The target is glutaredoxin.

Target sequence: MMQKNNQIKNLILDHKITIFIKGTKHKPLCSFSSQAIEIMNKFAIDYYIVNVLEDKKIRHEVKKYSNWPTIPQLYIDGEFIGGTDIIRSLHVEGKLEEMLEKALNS

Starting nanobody, numbered sequentially along the chain like the target: EVQLVESGGGLVQAGGSLRLSCAASGSITFDYLSRWYRQAPGKQRELVASIIFDGSTNYVDSVKGRFTISRDNAENTLYLQMNSLKPEDTAVYYCWDLSVGGGVTIYWGQGTQVTVSS

A model of the two together, with the target as the first chain:
Amino acid sequence: MMQKNNQIKNLILDHKITIFIKGTKHKPLCSFSSQAIEIMNKFAIDYYIVNVLEDKKIRHEVKKYSNWPTIPQLYIDGEFIGGTDIIRSLHVEGKLEEMLEKALNS
Amino acid sequence: EVQLVESGGGLVQAGGSLRLSCAASGSITFDYLSRWYRQAPGKQRELVASIIFDGSTNYVDSVKGRFTISRDNAENTLYLQMNSLKPEDTAVYYCWDLSVGGGVTIYWGQGTQVTVSS
């Protein structure tokens, strides 16, 4: 059972890369989560997935934590990067893989 | 040395206006993803406004219609125009930039204090 803001902060800080989505890595349950995971899975990297549908409190608290109203939410080295549109833009720019590798190799 | 330096904060009466500036040095250009955050005493740092490469902006609901994020590439400066200020806007305001030039790096400014009195 996740605690309030402390557990959101822990999920973000205990992992180099955390993404909050609707669903799981193999069964994303919304179009935006599906698109985000499709991009992230192009890279041979480990990243931590939080399914916000498993705990209504987490879904509410992560939106409050970031002041961002939608899911997915990508965090790298504790920094909120963005949702699906930013993930896609970084990927198209060729910058997403660089960010992920820099975080994992630091 | 690469850094972000905020200015333009201060004490202002409720209903007043301030314009915050964030000057960048080194390779920072504010041309990809830039943000303003704020942190009130005893609270977590919160996102206030974002601007991305195509000029699109996003704001936390509490400042919509009152605050405007913008940038000036010629001056290499990020701005936050704050109108109709309220006491609850009192916080340290931080400039934030995701630089994608030579490498992908996140930079934080040192912060500037905004105090809104009733």
């Amino acid at each position: 059972m996740m605690q309030k803001n402390n557990q959101i902060k822990n999920l973000i800080l205990d992992h180099k890369i955390t993404i909050f989505i609707k669903g799981t890595k193999h069964k994303p349950l919304c179009s935006f989560s599906s698109q985000a995971i499709e991009i992230m899975n192009k890279f041979a990297i480990d990243y931590y997935i939080v399914n916000v549908l498993e705990d209504k409190k987490i879904r509410h608290e992560v939106k409050k934590y970031s002041n961002w109203p939608t899911i997915p939410q990508l965090y790298i080295d504790g920094e909120f990067i963005g949702g699906t549109d930013i993930i896609r833009s970084l990927h198209v720019e060729g910058k997403l893989e660089e960010m992920l590798e820099k975080a994992l190799n630091s | 040395e690469v850094q972000l330096v905020e200015s333009g904060g201060g004490l202002v009466q409720a209903g007043g206006s301030l314009r915050l500036s964030c000057a960048a040095s080194g390779s920072i250009t504010f041309d990809y993803l830039s943000r303003w955050y704020r942190q009130a005493p005893g609270k977590q740092r919160e996102l206030v406004a974002s601007i991305i490469f195509d000029g699109s902006t996003n704001y936390v609901d509490s400042v919509k219609g009152r605050f405007t994020i913008s940038r000036d590439n010629a001056e290499n400066t990020l701005y936050l125009q704050m109108n109709s200020l309220k006491p609850e806007d009192t916080a340290v305001y931080y400039c934030w930039d995701l630089s994608v030039g030579g490498g992908v790096t996140i930079y934080w400014g040192q912060g500037t204090q905004v105090t809104v009195s009733s």

The structures and effects described here come from a structural model and have not been verified by measurement.

Trial 1 makes two substitutions in the starting binder, I52->A in CDR2 and G101->R in CDR3. The old I52 grazes target I86, and G101 grazes target K95. Flag on this pair: possible affinity gain, as predicted against the starting design. Neither new side chain holds a steady contact, but binder G102 gains a backbone hydrogen bond to K95. Replacing a flexible glycine may help settle the loop, though neither substitution is tested alone. Both are carried forward, and this variant becomes the current lead.

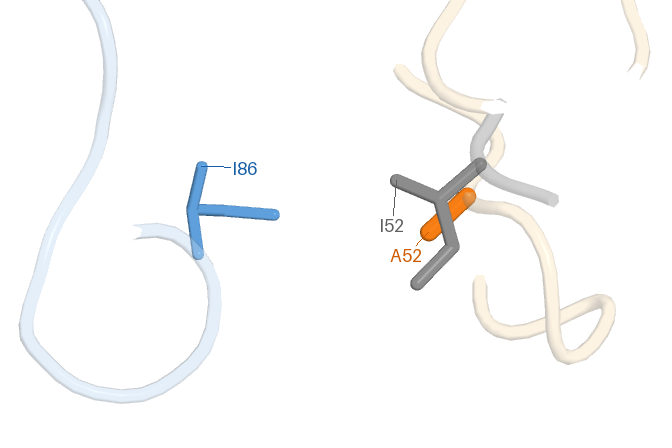
I52->A beside target I86, with the old side chain in gray, the new one in orange and target residues in blue. In every panel, a dashed line is a polar contact in that particular model; the description keeps to bonds found in a majority of the models.

For trial 2, consider N58->I in CDR2 with I106->T in CDR3. Binder N58 rests against target W68, and I106 against target E79. Relative to the current lead, predicted affinity is sharply lowered, and the pair is dropped. The model cannot place this variant reliably, so there are no new contacts to read. A branched hydrophobic residue may suit the W68 site less well than asparagine, but either substitution could be responsible.

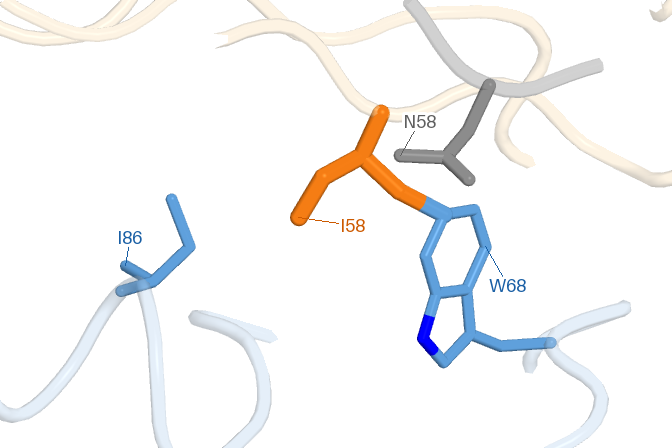
N58->I with target W68 and I86.

Trial 3 combines L33->F in CDR1 with N58->I. Binder L33 packs against I86 on a target helix, while N58 lies against W68 in a target loop. According to the prediction, the variant binds far worse than the current lead. No dependable binding mode emerges. Both substitutions add hydrophobic bulk, so crowding is plausible but cannot be assigned to either.

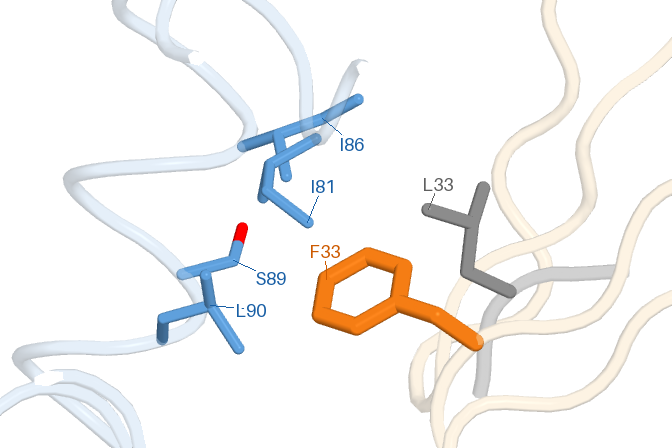
L33->F with target I81, I86, S89 and L90.

Trial 4 makes Y32->T in CDR1 and V100->D in CDR3. Binder Y32 packs on target S89 and L90 and hydrogen bonds to S89 and the L90 backbone. V100 lies against target K95 and bonds to it through its own backbone. Together the substitutions greatly reduce predicted affinity. T32 now hydrogen bonds to K95 in place of all the tyrosine's contacts. D100 forms a salt bridge with K95 but sits near the like charge of target E98, and the G102 bond to K95 disappears. The new polar contacts probably cannot repay the lost aromatic packing and the added repulsion.

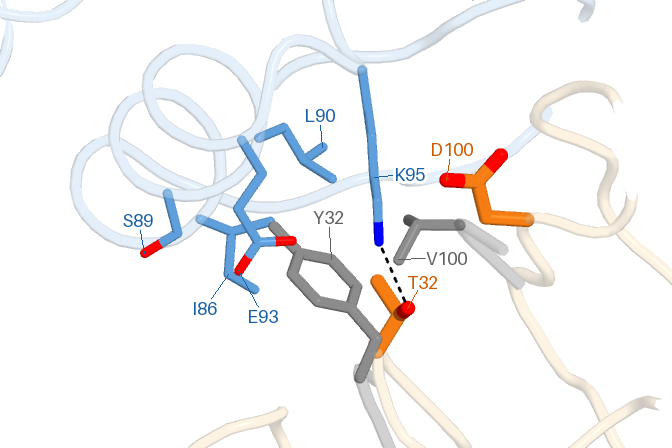
Y32->T and V100->D with target I86, S89, L90, E93 and K95.

Trial 5 pairs L33->F with G102->Y in CDR3, changing the binder residue that touches target I86 and the one whose backbone bonds to target K95. Under this pair, predicted binding is much worse. The variant's position on the target is uncertain. Glycine allows backbone angles that tyrosine disfavors, so the loop may be disturbed, but the phenylalanine could account for the loss too.

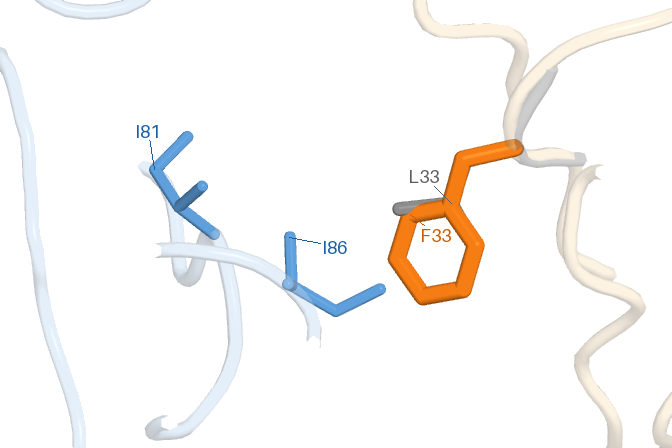
L33->F near target I81 and I86, with the variant laid onto the earlier design's pose.

Trial 6 tests L33->F alone, at the binder's contact with target I86. Under this substitution, predicted affinity goes down steeply, and again the model finds no convincing arrangement. This change is therefore enough for a large loss, and trials 3 and 5 say little about its partners. The space beside I86 likely fits leucine better than a larger, rigid ring.

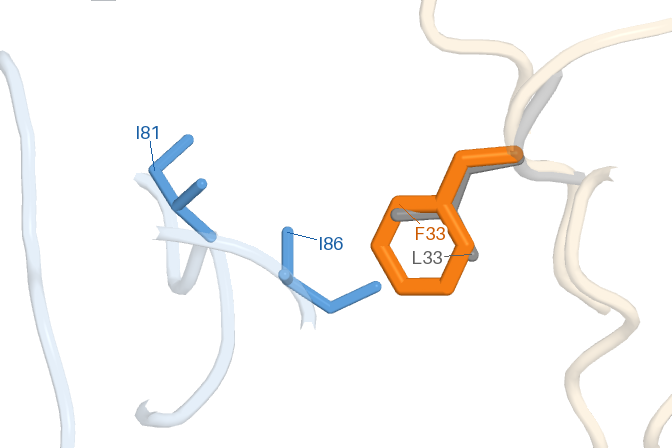
L33->F with target I81 and I86, the variant superimposed on the earlier design's pose.

Trial 7 joins L33->F, at the I86 contact, to T105->G in CDR3, where the binder's threonine only brushes target K102. Flag on this pair: possible large affinity loss in the prediction. The complex remains poorly defined. Since L33->F does the same alone, the effect of the glycine cannot be read here.

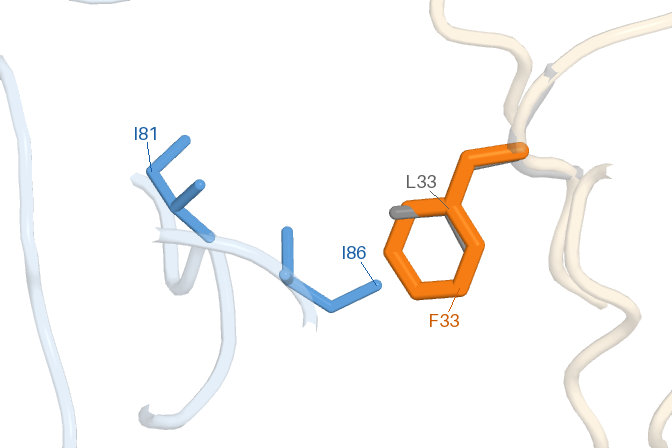
L33->F overlaid on the earlier design's pose, next to target I81 and I86.

For trial 8, consider L33->F with F53->I in CDR2. Binder L33 and F53 rest on the same target helix, at I86 and S89 respectively. Relative to the current lead, predicted affinity is lowered, though less severely than with L33->F alone. F33 does pack on I86, while I53 only skims S89 and E93. Binder Y32 loses its hydrogen bond to S89, and W108 its packing on target E79. The smaller residue at 53 may let the binder shift to accommodate the ring, at the expense of other contacts. The current lead stands.

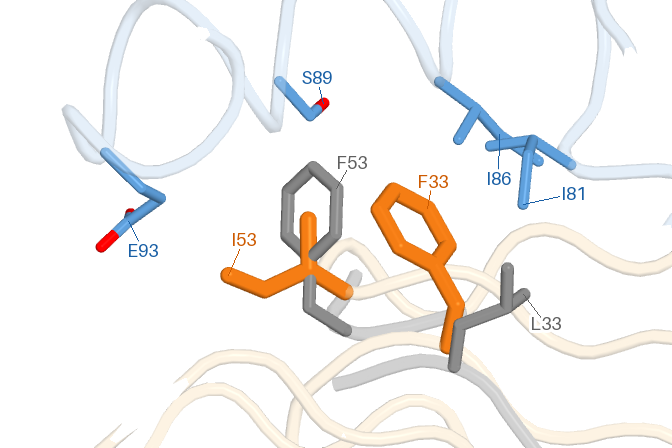
L33->F and F53->I with target I81, I86, S89 and E93.

Trial 9 makes W96->H at the base of CDR3, where the binder's tryptophan has only glancing contact with target E79 and F80. According to the prediction, the variant binds far worse than the current lead, and it has no trustworthy placement. Such light contacts do not explain so large a loss. The tryptophan may instead support the binder's own structure in a way that a smaller, more polar ring cannot.

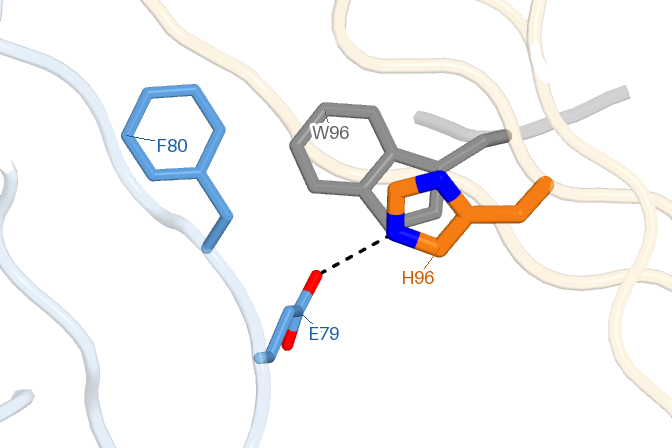
W96->H with target E79 and F80.

Trial 10 combines the CDR3 substitutions T105->G and I106->T. Binder T105 brushes target K102, and I106 presses against E79 on a target strand. The pair enhances predicted affinity, and both are carried into the current lead. G105 has no stable contact, while T106 hydrogen bonds to E79. A hydroxyl plausibly suits that carboxylate better than a hydrocarbon does, and glycine may help the loop adjust. The gain comes despite losing the backbone bonds from binder V100 to K95 and V104 to E98, along with W108's packing on E79. Neither substitution is isolated, but threonine is evidently acceptable at 106, which shifts suspicion for trial 2 toward N58->I.

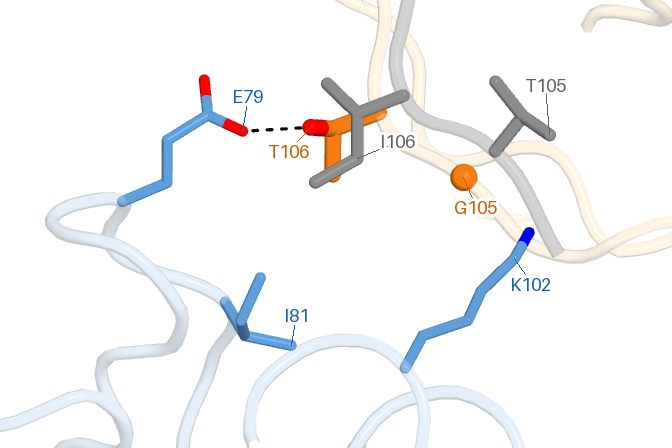
I106->T and T105->G with target E79, I81 and K102.

Trial 11 makes L33->M and N58->I, at the binder's contacts with target I86 and W68 respectively. Under this pair, predicted binding is much worse. M33 reaches both W68 and I86, I58 touches N67 and W68, and binder W108 regains its packing on E79. However, binder framework residue L47 loses its backbone hydrogen bond to target N67. The extra packing may come with a poorer fit against the target loop. Every variant with N58->I has fared badly, although always with a second substitution present.

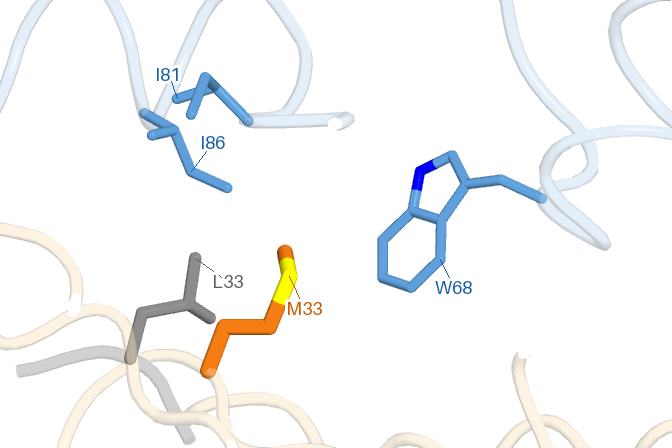
L33->M with target W68, I81 and I86.

Trial 12 pairs R35->Y in CDR1 with V100->A. Binder R35 hydrogen bonds to the backbone of target F80 and I81 and packs on F80, while V100 now only grazes L90 and K95. Under these substitutions, predicted affinity goes down sharply, and the model settles on no clear complex. Tyrosine is unlikely to reproduce arginine's reach and multiple hydrogen bond donors along the strand. That is the likelier cause, although the alanine may contribute.

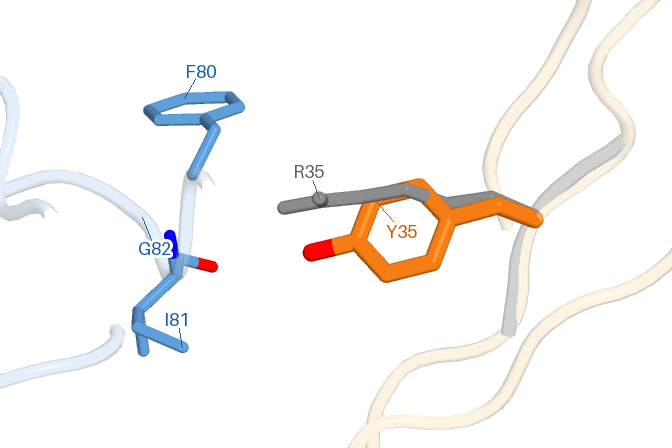
R35->Y with target F80, I81 and G82, the variant laid onto the earlier design's pose.

Trial 13 makes V100->L alone, replacing the binder valine that just reaches target L90 and K95. Flag on V100->L: possible affinity gain, according to the model. L100 packs against target E93 and K95. Both are charged, but their side chains have hydrocarbon stretches that the longer leucine can probably cover better than valine. The substitution joins the current lead.

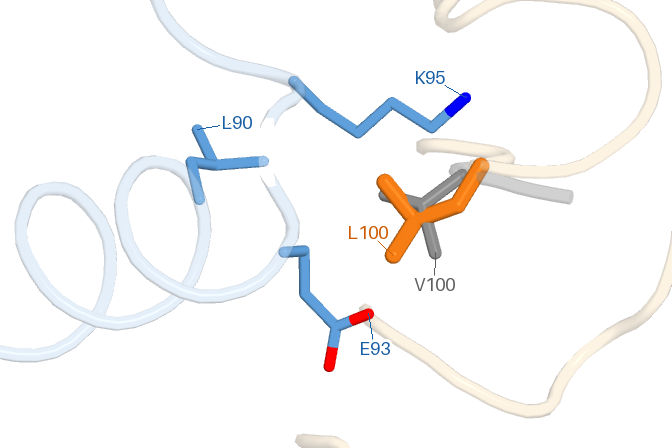
V100->L with target L90, E93 and K95.

For trial 14, consider V104->P and T106->A in CDR3. Binder V104 packs on target K95, E98 and M99, and in the current lead its backbone again bonds to E98. T106 hydrogen bonds to target E79. Relative to the current lead, predicted affinity is greatly lowered. P104 keeps only the E98 packing and makes a backbone bond to K102 instead. A106 touches E79 without bonding, and binder L100 loses E93. Proline has no backbone NH and alanine has no hydroxyl, so both may remove useful donors, and proline may also reshape the loop.

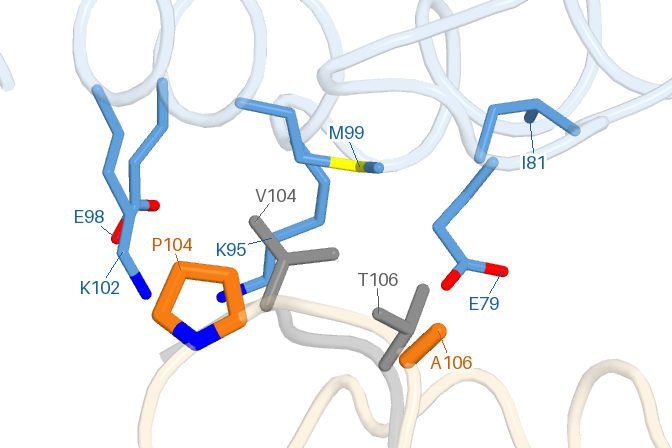
V104->P and T106->A with target E79, I81, K95, E98, M99 and K102.

Trial 15 combines F53->I with V104->L. Binder F53 rests on target S89, and V104 sits against K95, E98 and M99. According to the prediction, the variant binds far worse than the current lead. I53 makes no lasting contact, L104 leaves the helix for target I81, and the T106 bond to E79 is lost. This suggests that the longer leucine displaces CDR3, though the missing ring at 53 may share the blame.

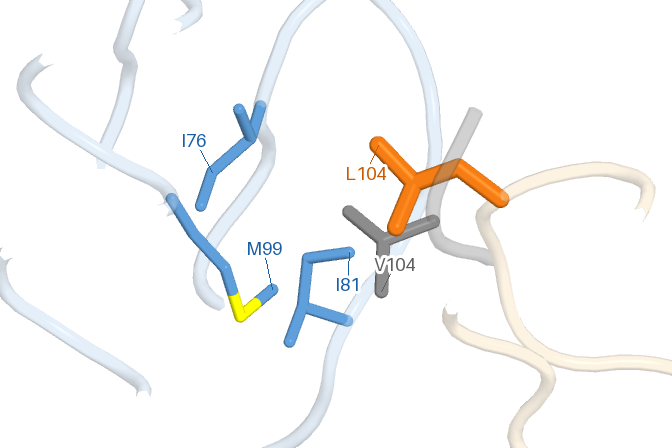
V104->L with target I76, I81 and M99, the old binder laid onto the new pose.

Trial 16 makes Y32->F and L98->F. Binder Y32 packs and hydrogen bonds at target S89 and L90, while L98 in CDR3 lies against target M99. The substitutions strongly reduce predicted affinity and leave the binding mode unresolved. Phenylalanine lacks the tyrosine's hydroxyl at 32 and adds bulk at 98, and either could be costly.

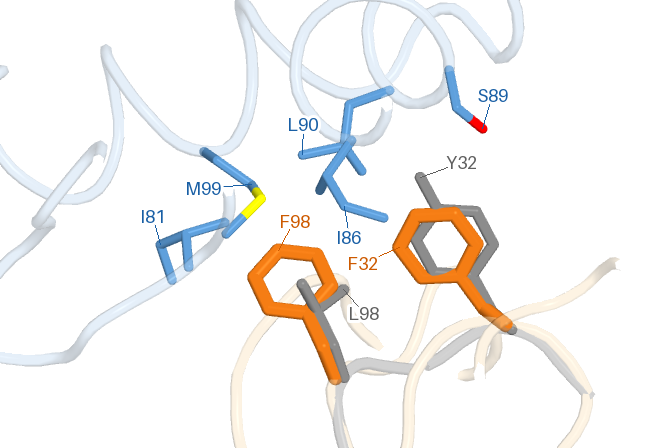
Y32->F and L98->F with target I81, I86, S89, L90 and M99, the variant overlaid on the earlier design's pose.

Trial 17 tests L98->W alone, at the binder's contact with target M99. Under this substitution, predicted binding is much worse, with no reliable fit to the target. The site probably has too little room for an aromatic ring, which would also be consistent with trial 16.

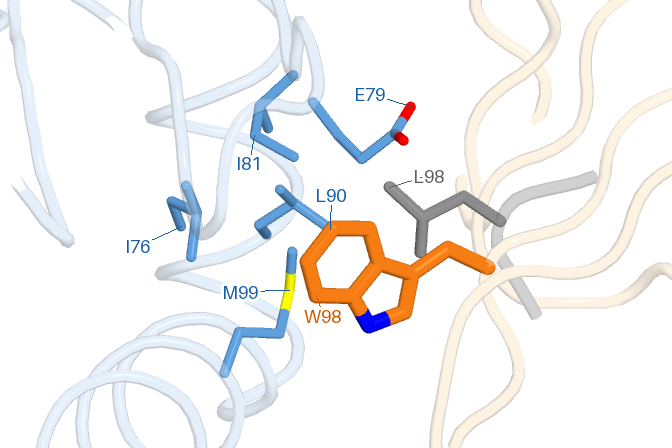
L98->W with target I76, E79, I81, L90 and M99.

The best design overall is the lead from trial 13, carrying I52->A, V100->L, G101->R, T105->G and I106->T. It is predicted to bind far better than the starting nanobody, and its interface is modelled with confidence.

Final sequence: EVQLVESGGGLVQAGGSLRLSCAASGSITFDYLSRWYRQAPGKQRELVASIAFDGSTNYVDSVKGRFTISRDNAENTLYLQMNSLKPEDTAVYYCWDLSLRGGVGTYWGQGTQVTVSS

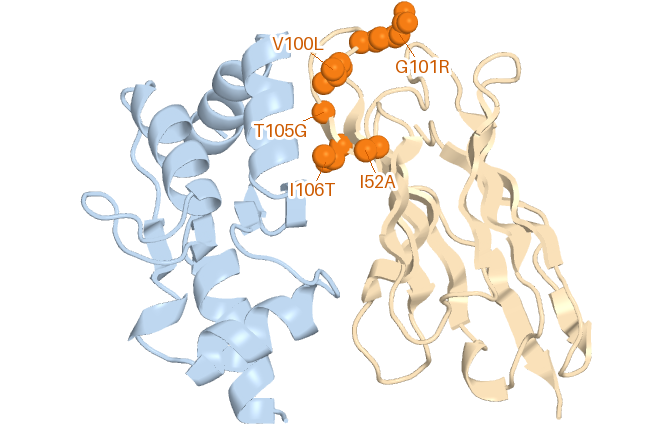
The final complex, with the target in pale blue, the binder in pale orange and the side chains that differ from the start as orange spheres.

Against the target's helices, the predictions favor aliphatic side chains of well-matched size: binder L33 on I86, L98 on M99, L100 on E93 and K95, and the compact V104 on K95, E98 and M99. The leucines have the clearest support, since their positions were tested singly. Around target S89 and L90, the favored design keeps the ring and hydroxyl of Y32 and the ring of F53, though both positions were changed only in pairs.

Along the target's strand, the predictions favor hydrogen bond donors, with binder R35 at the F80 and I81 backbone and T106 and W108 at E79. The target's N67 and W68 loop is held by binder N58 and the untested framework residues E46, L47 and V60. The best design also keeps W96 despite its light contact, and has glycine at 102 and 105.

The clearest things to avoid are phenylalanine at 33, tryptophan at 98 and histidine at 96. Isoleucine at 58, aspartate at 100, and proline or leucine at 104 are disfavored on the weaker evidence of paired substitutions. Added packing or a new salt bridge is not enough for a predicted gain, and a lost contact does not rule one out, so each substitution has to be judged by the fit of the whole interface.